A tryptophan on a helix of 7,8-dihydroneopterin aldolase, from Gammaproteobacteria, is the most distinctive residue of the site where this 71-residue minibinder sits. Every structure here is computed, and every change in binding is a prediction from the modelled interface rather than a measurement.

Target: MDCVFIEGLEVEAIIGVLDWERTVEQRLLVDLDLGWDNRRPATSGALEDALDYAAVAGVARDCLREGRFHLLETAAEELASVLNERFGVTYRRIVLRKPGAVPGTKSVGVTIVRGGEA

Starting binder: SEKKRKAKQKIKDKLVEKYGSNFKDEETLKEVIETFLEQTKVSRGYENDDVYEDEEAIEEALEKVEKYVEN

Predicted starting complex, target first:
Amino acid sequence: MDCVFIEGLEVEAIIGVLDWERTVEQRLLVDLDLGWDNRRPATSGALEDALDYAAVAGVARDCLREGRFHLLETAAEELASVLNERFGVTYRRIVLRKPGAVPGTKSVGVTIVRGGEA
Amino acid sequence: SEKKRKAKQKIKDKLVEKYGSNFKDEETLKEVIETFLEQTKVSRGYENDDVYEDEEAIEEALEKVEKYVEN
Repeated sequence: MDCVFIEGLEVEAIIGVLDWERTVEQRLLVDLDLGWDNRRPATSGALEDALDYAAVAGVARDCLREGRFHLLETAAEELASVLNERFGVTYRRIVLRKPGAVPGTKSVGVTIVRGGEA
Repeated sequence: SEKKRKAKQKIKDKLVEKYGSNFKDEETLKEVIETFLEQTKVSRGYENDDVYEDEEAIEEALEKVEKYVEN
């Protein structure tokens, strides 16, 4: 399946259930793989046939910043919903990482896949 | 690690210098310091303890902790 991807999008957001986490922004790391027929823009040369990954990044950033989510699972699910709604993408693989959340780890996070087979 | 312990102490010393030594919740402050130091390590692509000797990384972590302290 053809995809457009974003790797390593950094978002400063309120995330987590701890009292201090509700008061200060933390950096989330976002990877996205979004199903898109890349042959269309490759053939036409038309920008409007391509998935606008700059707009995707902006929408994803706004979703995570505005959501003030407690759980990564909720944040990922809401982001999946927003990307389908705003861009019409059906296949979505989303990875959210929360660095520093567990001592001794590089990061912890969630992966979800929606709209297709993994 | 010894490098990590020194970096945490450096951050704590700078916070004391700026805000005084009477922090309301010392255990939470330790957690916040460790969390932001580790976030900075990942953001800057470190896979080892060299981040704890990188003054710019420590300063970035400190700035995030200061936002917590000031709230």

That tryptophan is the target's W20. The binder faces the site mainly with helix 2, joined by helix 4 and loop residues. Each candidate mutates the reference, the best design so far, and is compared with it.

## Candidate 1: E31P, V32T, V42P, S43Y

Is the variant with E31P, V32T, V42P and S43Y going to bind the target worse?

Prediction: Yes, far worse. In the reference, binder E31 and V32 lie against target W20, V42 meets target P99 and K106, and S43 hydrogen-bonds to target R27. The candidate cannot be placed reliably on the target. Prolines lack the backbone NH that a helix needs, so they may disrupt helix 2, though no mutation is tested alone. The starting design remains the reference.

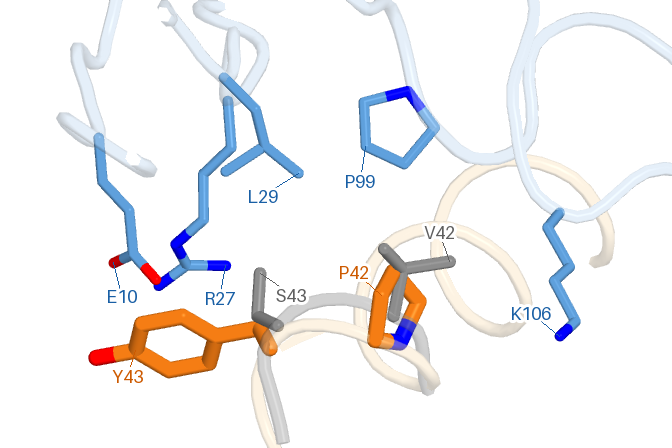
S43Y and V42P near target R27, L29, P99 and K106, with old side chains gray, new ones orange and target residues blue. Only one of the repeated predictions is pictured each time, with dashes for its possible hydrogen bonds; the text goes by what most predictions agree on, which may be fewer bonds.

## Candidate 2: E31Y, V32A, V42L, E47D

How would you describe the impact of E31Y, V32A, V42L and E47D on binding?

Prediction: Negative, most likely. The mutations alter the side chains at 31 and 32 beside target W20, enlarge the one against target P99, and shorten the loop acid that pairs with target K106. The modelled placement is uncertain, so contacts cannot single out a cause. The reference stays.

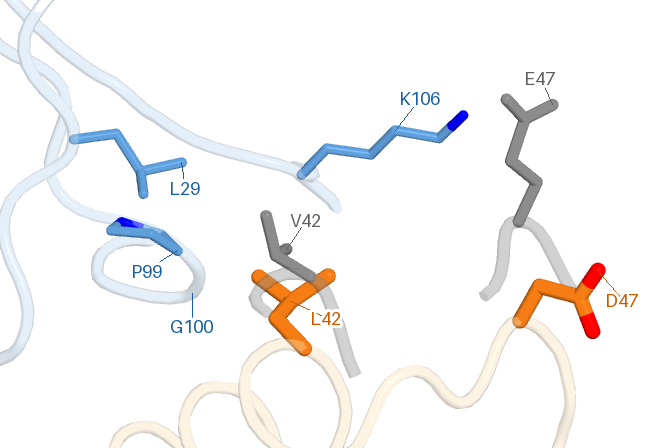
V42L and E47D near target L29, P99 and K106.

## Candidate 3: E31K

Would you expect E31K to help this binder engage the target?

Prediction: No, engagement seems unaffected. Binder E31 rests against target W20 and hydrogen-bonds to it, whereas lysine makes no lasting contact. Binder E34 meanwhile reaches target P103. The glutamate's contacts appear dispensable or easily offset, and the reference is unchanged.

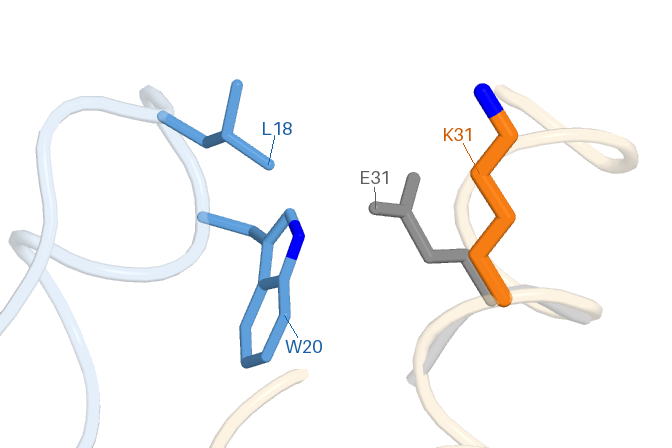
E31K beside target L18 and W20.

## Candidate 4: F36L, Q39N, S43N, E47K

Do F36L, Q39N, S43N and E47K reduce the binder's affinity for the target?

Prediction: Yes, they reduce it. In the reference, binder F36 lies across target W20, V24 and Q26, while Q39 hydrogen-bonds to target Q26 and the backbone of R27 and P99. Both side chains shrink. The binder also loses the serine bonded to target R27, and its acid facing target K106 turns positive. Any of these could matter, as no dependable pose emerges. None is kept.

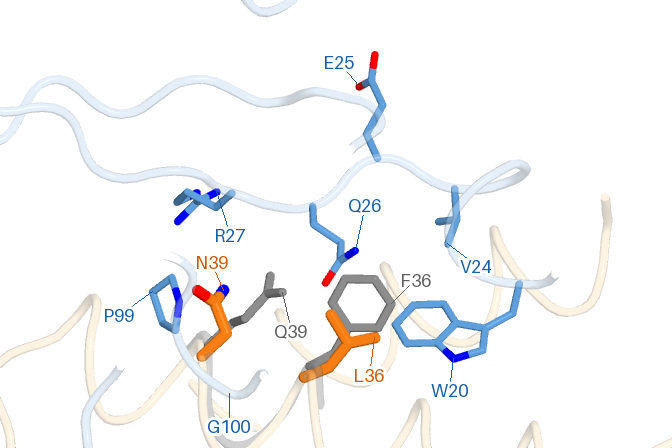
Q39N and F36L, laid onto the reference pose, near target W20, V24, Q26, R27 and P99.

## Candidate 5: T35R

How would T35R change the interaction with the target?

Prediction: It would strengthen it. Threonine, on helix 2, touches only target W20. Arginine keeps that contact, reaches target G100 and A101, forms a salt bridge with E21, and hydrogen-bonds to Q26 and the G100 backbone. Its long chain and charged tip seem to suit this partly polar spot, despite the like charge of target K98 nearby. Binder Q39 gives up its bonds to target Q26 and P99 and settles against R27. This becomes the reference.

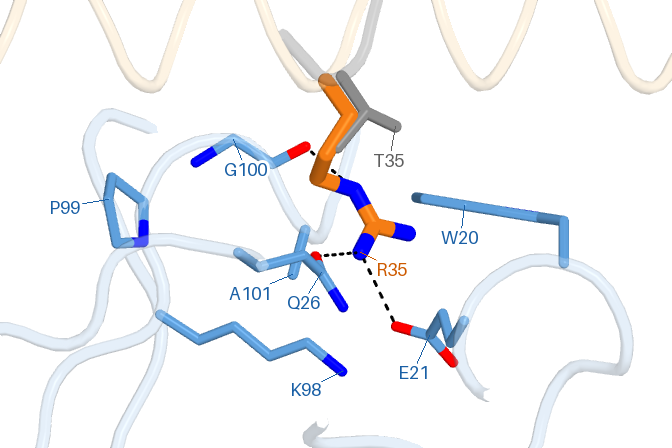
T35R among target W20, E21, Q26, K98, G100 and A101.

## Candidate 6: R35W

Is the R35W variant going to bind the target worse?

Prediction: Yes, much worse, and its position on the target becomes uncertain. Tryptophan cannot reproduce arginine's salt bridge to target E21, and its rigid rings may fit poorly between target W20 and A101. Size alone does not seem to be what helps here. R35 stays.

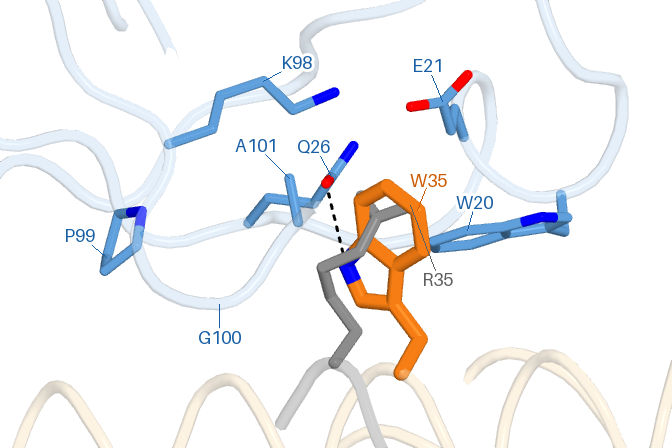
R35W among target W20, E21, Q26, K98 and A101.

## Candidate 7: K30W

How would you describe the impact of K30W on binding?

Prediction: Positive, most likely. Neither side chain at this helix 2 position holds a contact with the target. Elsewhere, binder V42 picks up contact with target K106, and R35 loses its bond to the target's G100 backbone. These shifts do not clearly explain the gain. W30 is carried forward.

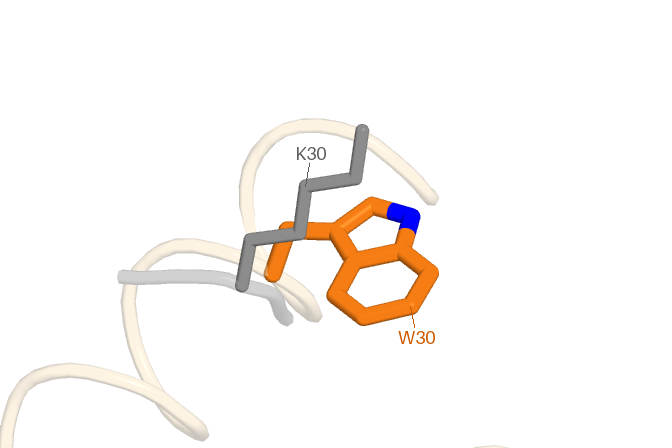
K30W, with no target residue close enough to be drawn.

## Candidate 8: E47D

Would you expect E47D to help this binder engage the target?

Prediction: No, it seems to make little difference. In the current reference, the binder's loop residue E47 only grazes target K106, and the shorter aspartate has no stable contact. There is probably little to lose here. E47 stays.

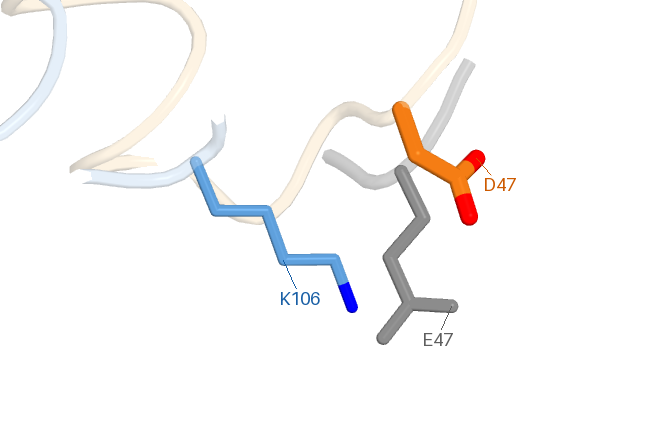
E47D near target K106.

## Candidate 9: F36K

Does F36K reduce the binder's affinity for the target?

Prediction: Yes, it reduces it sharply. The phenylalanine on helix 2 covers target W20, V24 and Q26, while the lysine variant finds no trustworthy pose. A flexible, charged side chain is probably a poor substitute for a flat ring on this largely nonpolar patch. F36 stays.

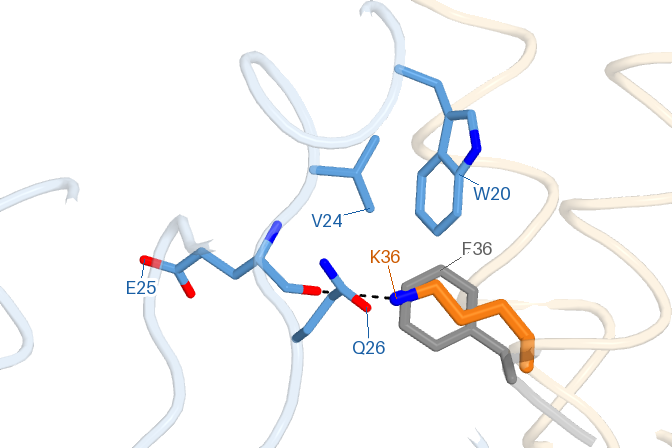
F36K facing target W20, V24 and Q26.

## Candidate 10: S43L

How would S43L change the interaction with the target?

Prediction: It would strengthen it. Serine, on helix 2, touches target R27 and hydrogen-bonds to it. Leucine gives up the bond but nestles against target R27, L29 and P99. Covering that nonpolar surface, which can include the arginine's hydrocarbon stem, seems worth more than the polar link. L43 joins the reference.

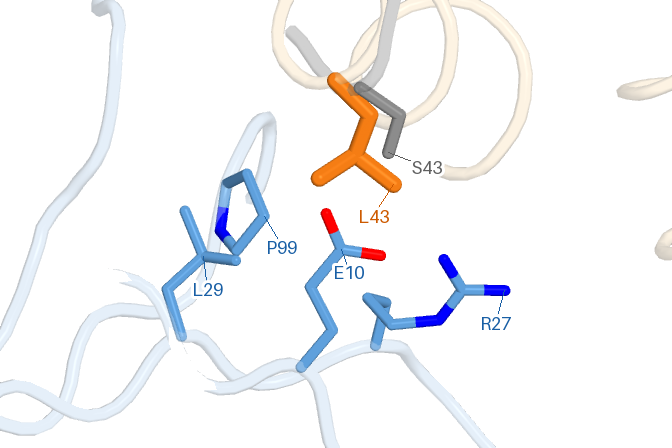
S43L beside target R27, L29 and P99.

## Candidate 11: E38S, E56D

Is the variant with E38S and E56D going to bind the target worse?

Prediction: No, better. On helix 2, glutamate 38 simply lies against target G100, whereas serine also hydrogen-bonds to its backbone. Position 56, on helix 4, has no lasting target contact either way, and binder E31 slips off target W20. A small hydroxyl group plausibly suits the exposed glycine backbone, but the mutations are not tested separately. Both are kept.

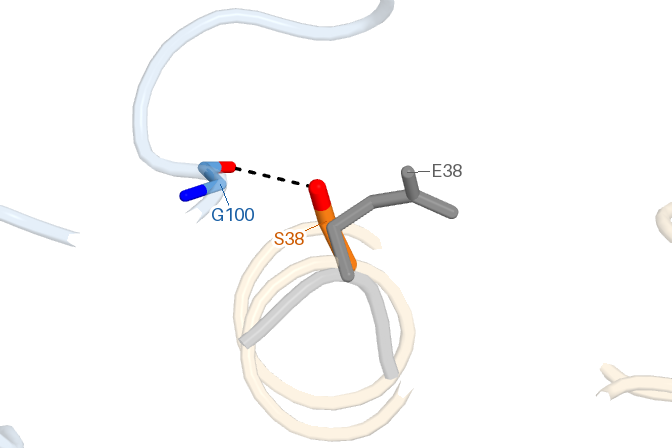
E38S beside target G100.

## Candidate 12: V32P

How would you describe the impact of V32P on binding?

Prediction: Negative, most likely. Proline touches target W20 as valine does, but its neighbors shift. Binder T28 leaves target W20, and F36 leaves W20 and V24 for R27. New contacts from binder E31 to target W20 and from Q39 to target P99 apparently fail to compensate. Proline may distort helix 2, and V32 stays.

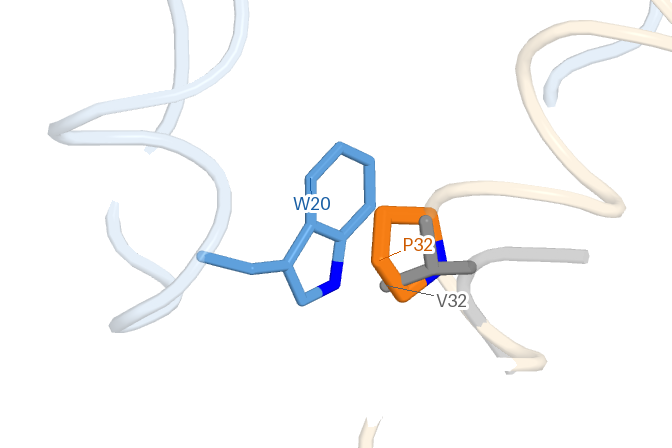
V32P against target W20.

## Candidate 13: K8M, F23K, V42A, N71Q

Would you expect K8M, F23K, V42A and N71Q to help this binder engage the target?

Prediction: Yes, they should help. Binder positions 8, on helix 1, and 23, in a loop, make no persistent target contact before or after. Alanine 42 retains valine's contacts with target P99 and K106. At the binder's end, glutamine 71 rests on target T23, where asparagine bonds to the backbone. The contacts offer no clear explanation, and all four mutations enter the reference together.

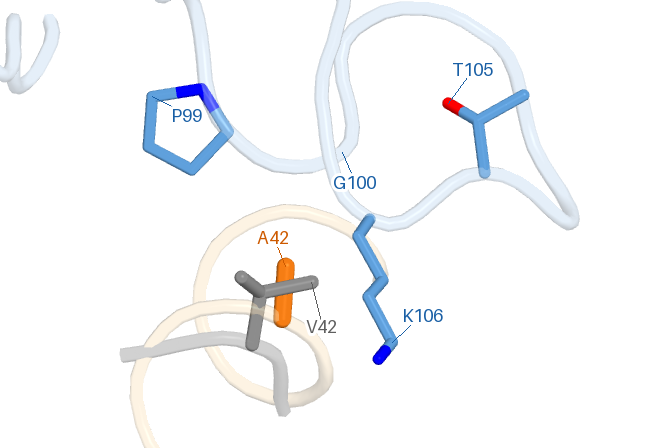
V42A near target P99 and K106.

## Candidate 14: Q39W

Does Q39W reduce the binder's affinity for the target?

Prediction: Yes, substantially. Tryptophan still touches target R27 but lacks glutamine's hydrogen bond to its backbone. Binder F36 loses target Q26 and L43 loses target L29, although R35 and K64 gain bonds to the target backbone at A101 and E25. The bulky rings probably unsettle the fit of helix 2 against the target's strands. Q39 stays.

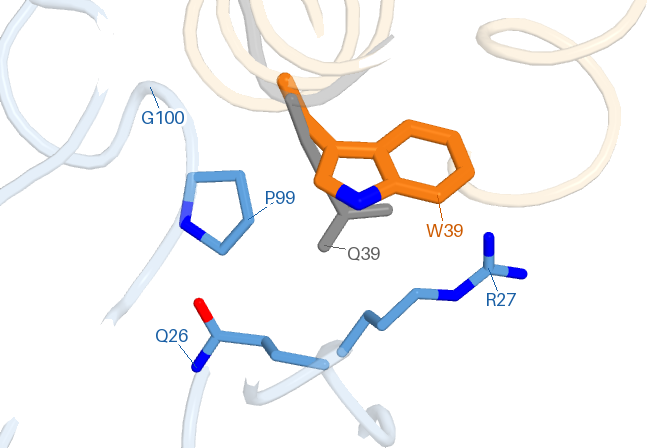
Q39W near target Q26, R27 and P99.

## Candidate 15: K6A, R35T, S38E, Q71N

How would K6A, R35T, S38E and Q71N change the interaction with the target?

Prediction: They would weaken it greatly. Binder position 6 stays off the interface, and the other mutations restore starting residues. Threonine 35 keeps only target W20, losing the links to E21, Q26 and A101. Glutamate 38 lacks serine's bond to target G100, and binder Q39 loses its bond to target R27, though asparagine 71 regains one to target T23. Since T35R alone is predicted to help, its reversal probably contributes, but its share is unknown. The reference stays.

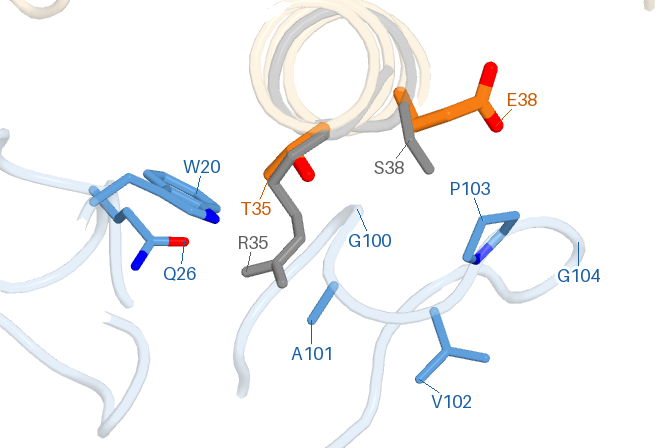
R35T and S38E near target W20, Q26, G100 and A101.

## Candidate 16: Y68S

Is the Y68S variant going to bind the target worse?

Prediction: Yes, by a wide margin. Tyrosine reaches from helix 4 to target W20, while serine touches target V24 instead. Binder F36 also loses contact with target Q26, and Q39 no longer rests against target R27. The large ring appears both to cover the tryptophan and to steady the surrounding interface. Y68 stays.

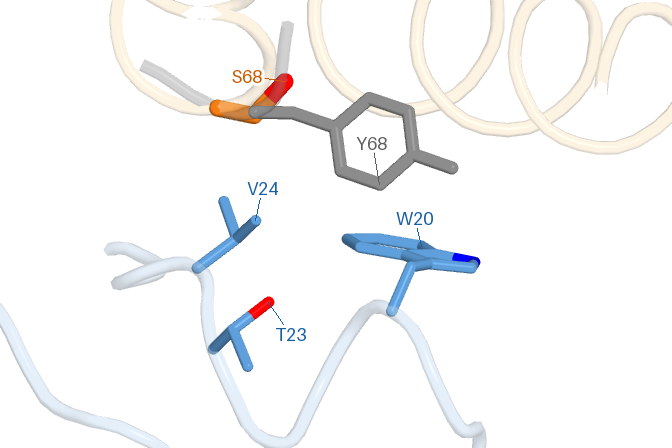
Y68S near target W20, T23 and V24.

## Candidate 17: F36Q

How would you describe the impact of F36Q on binding?

Prediction: Strongly negative, most likely. Glutamine only brushes target W20 and V24 and loses phenylalanine's contact with Q26. Binder Q39 loses its bond to the target's R27 backbone, although Q71 gains one to target T23. Neutral glutamine fares poorly just as lysine does, which suggests that the missing nonpolar ring matters beyond any effect of charge. F36 stays.

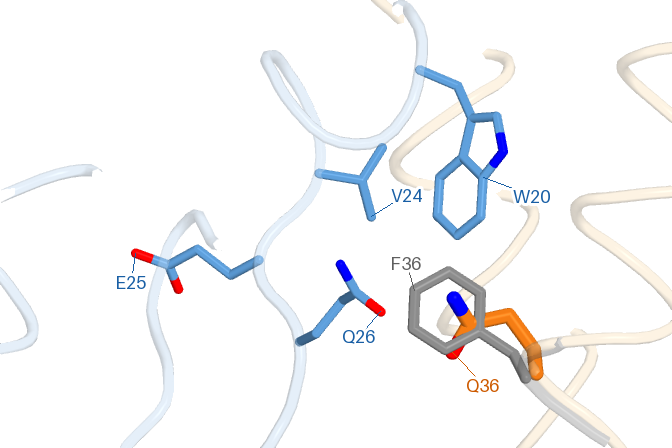
F36Q facing target W20, V24 and Q26.

## What the predictions favor

The best design is candidate 13, carrying K8M, F23K, K30W, T35R, E38S, V42A, S43L, E56D and N71Q. It is predicted to bind far better than the start, and its interface is modelled with confidence.

Final binder: SEKKRKAMQKIKDKLVEKYGSNKKDEETLWEVIERFLSQTKALRGYENDDVYEDEDAIEEALEKVEKYVEQ

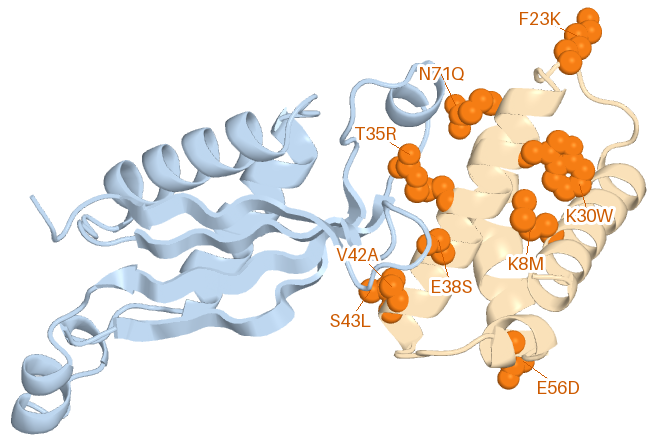
The final complex, with the target pale blue, the binder pale orange and side chains that differ from the start as orange spheres.

The predictions favor surrounding target W20 with the aromatic rings of binder F36 and Y68, alongside T28 and V32. At binder position 35 they favor arginine, which lies against the same tryptophan while reaching target E21 and Q26.

Further along helix 2, they favor glutamine at 39 to bond with the target's R27 backbone, and leucine at 43 to cover target R27, L29 and P99. Serine at 38 and alanine at 42 fit beside target G100 and P99, though each is supported only in combination with other mutations. Binder K64 and E47 form salt bridges with target E12 and K106 in the final model, but K64 is untested, and shortening E47 has little predicted effect.

The changes to avoid, on these predictions, are lysine or glutamine at 36, a small polar residue at 68, tryptophan at 35 or 39, and proline in helix 2, shown on its own at 32.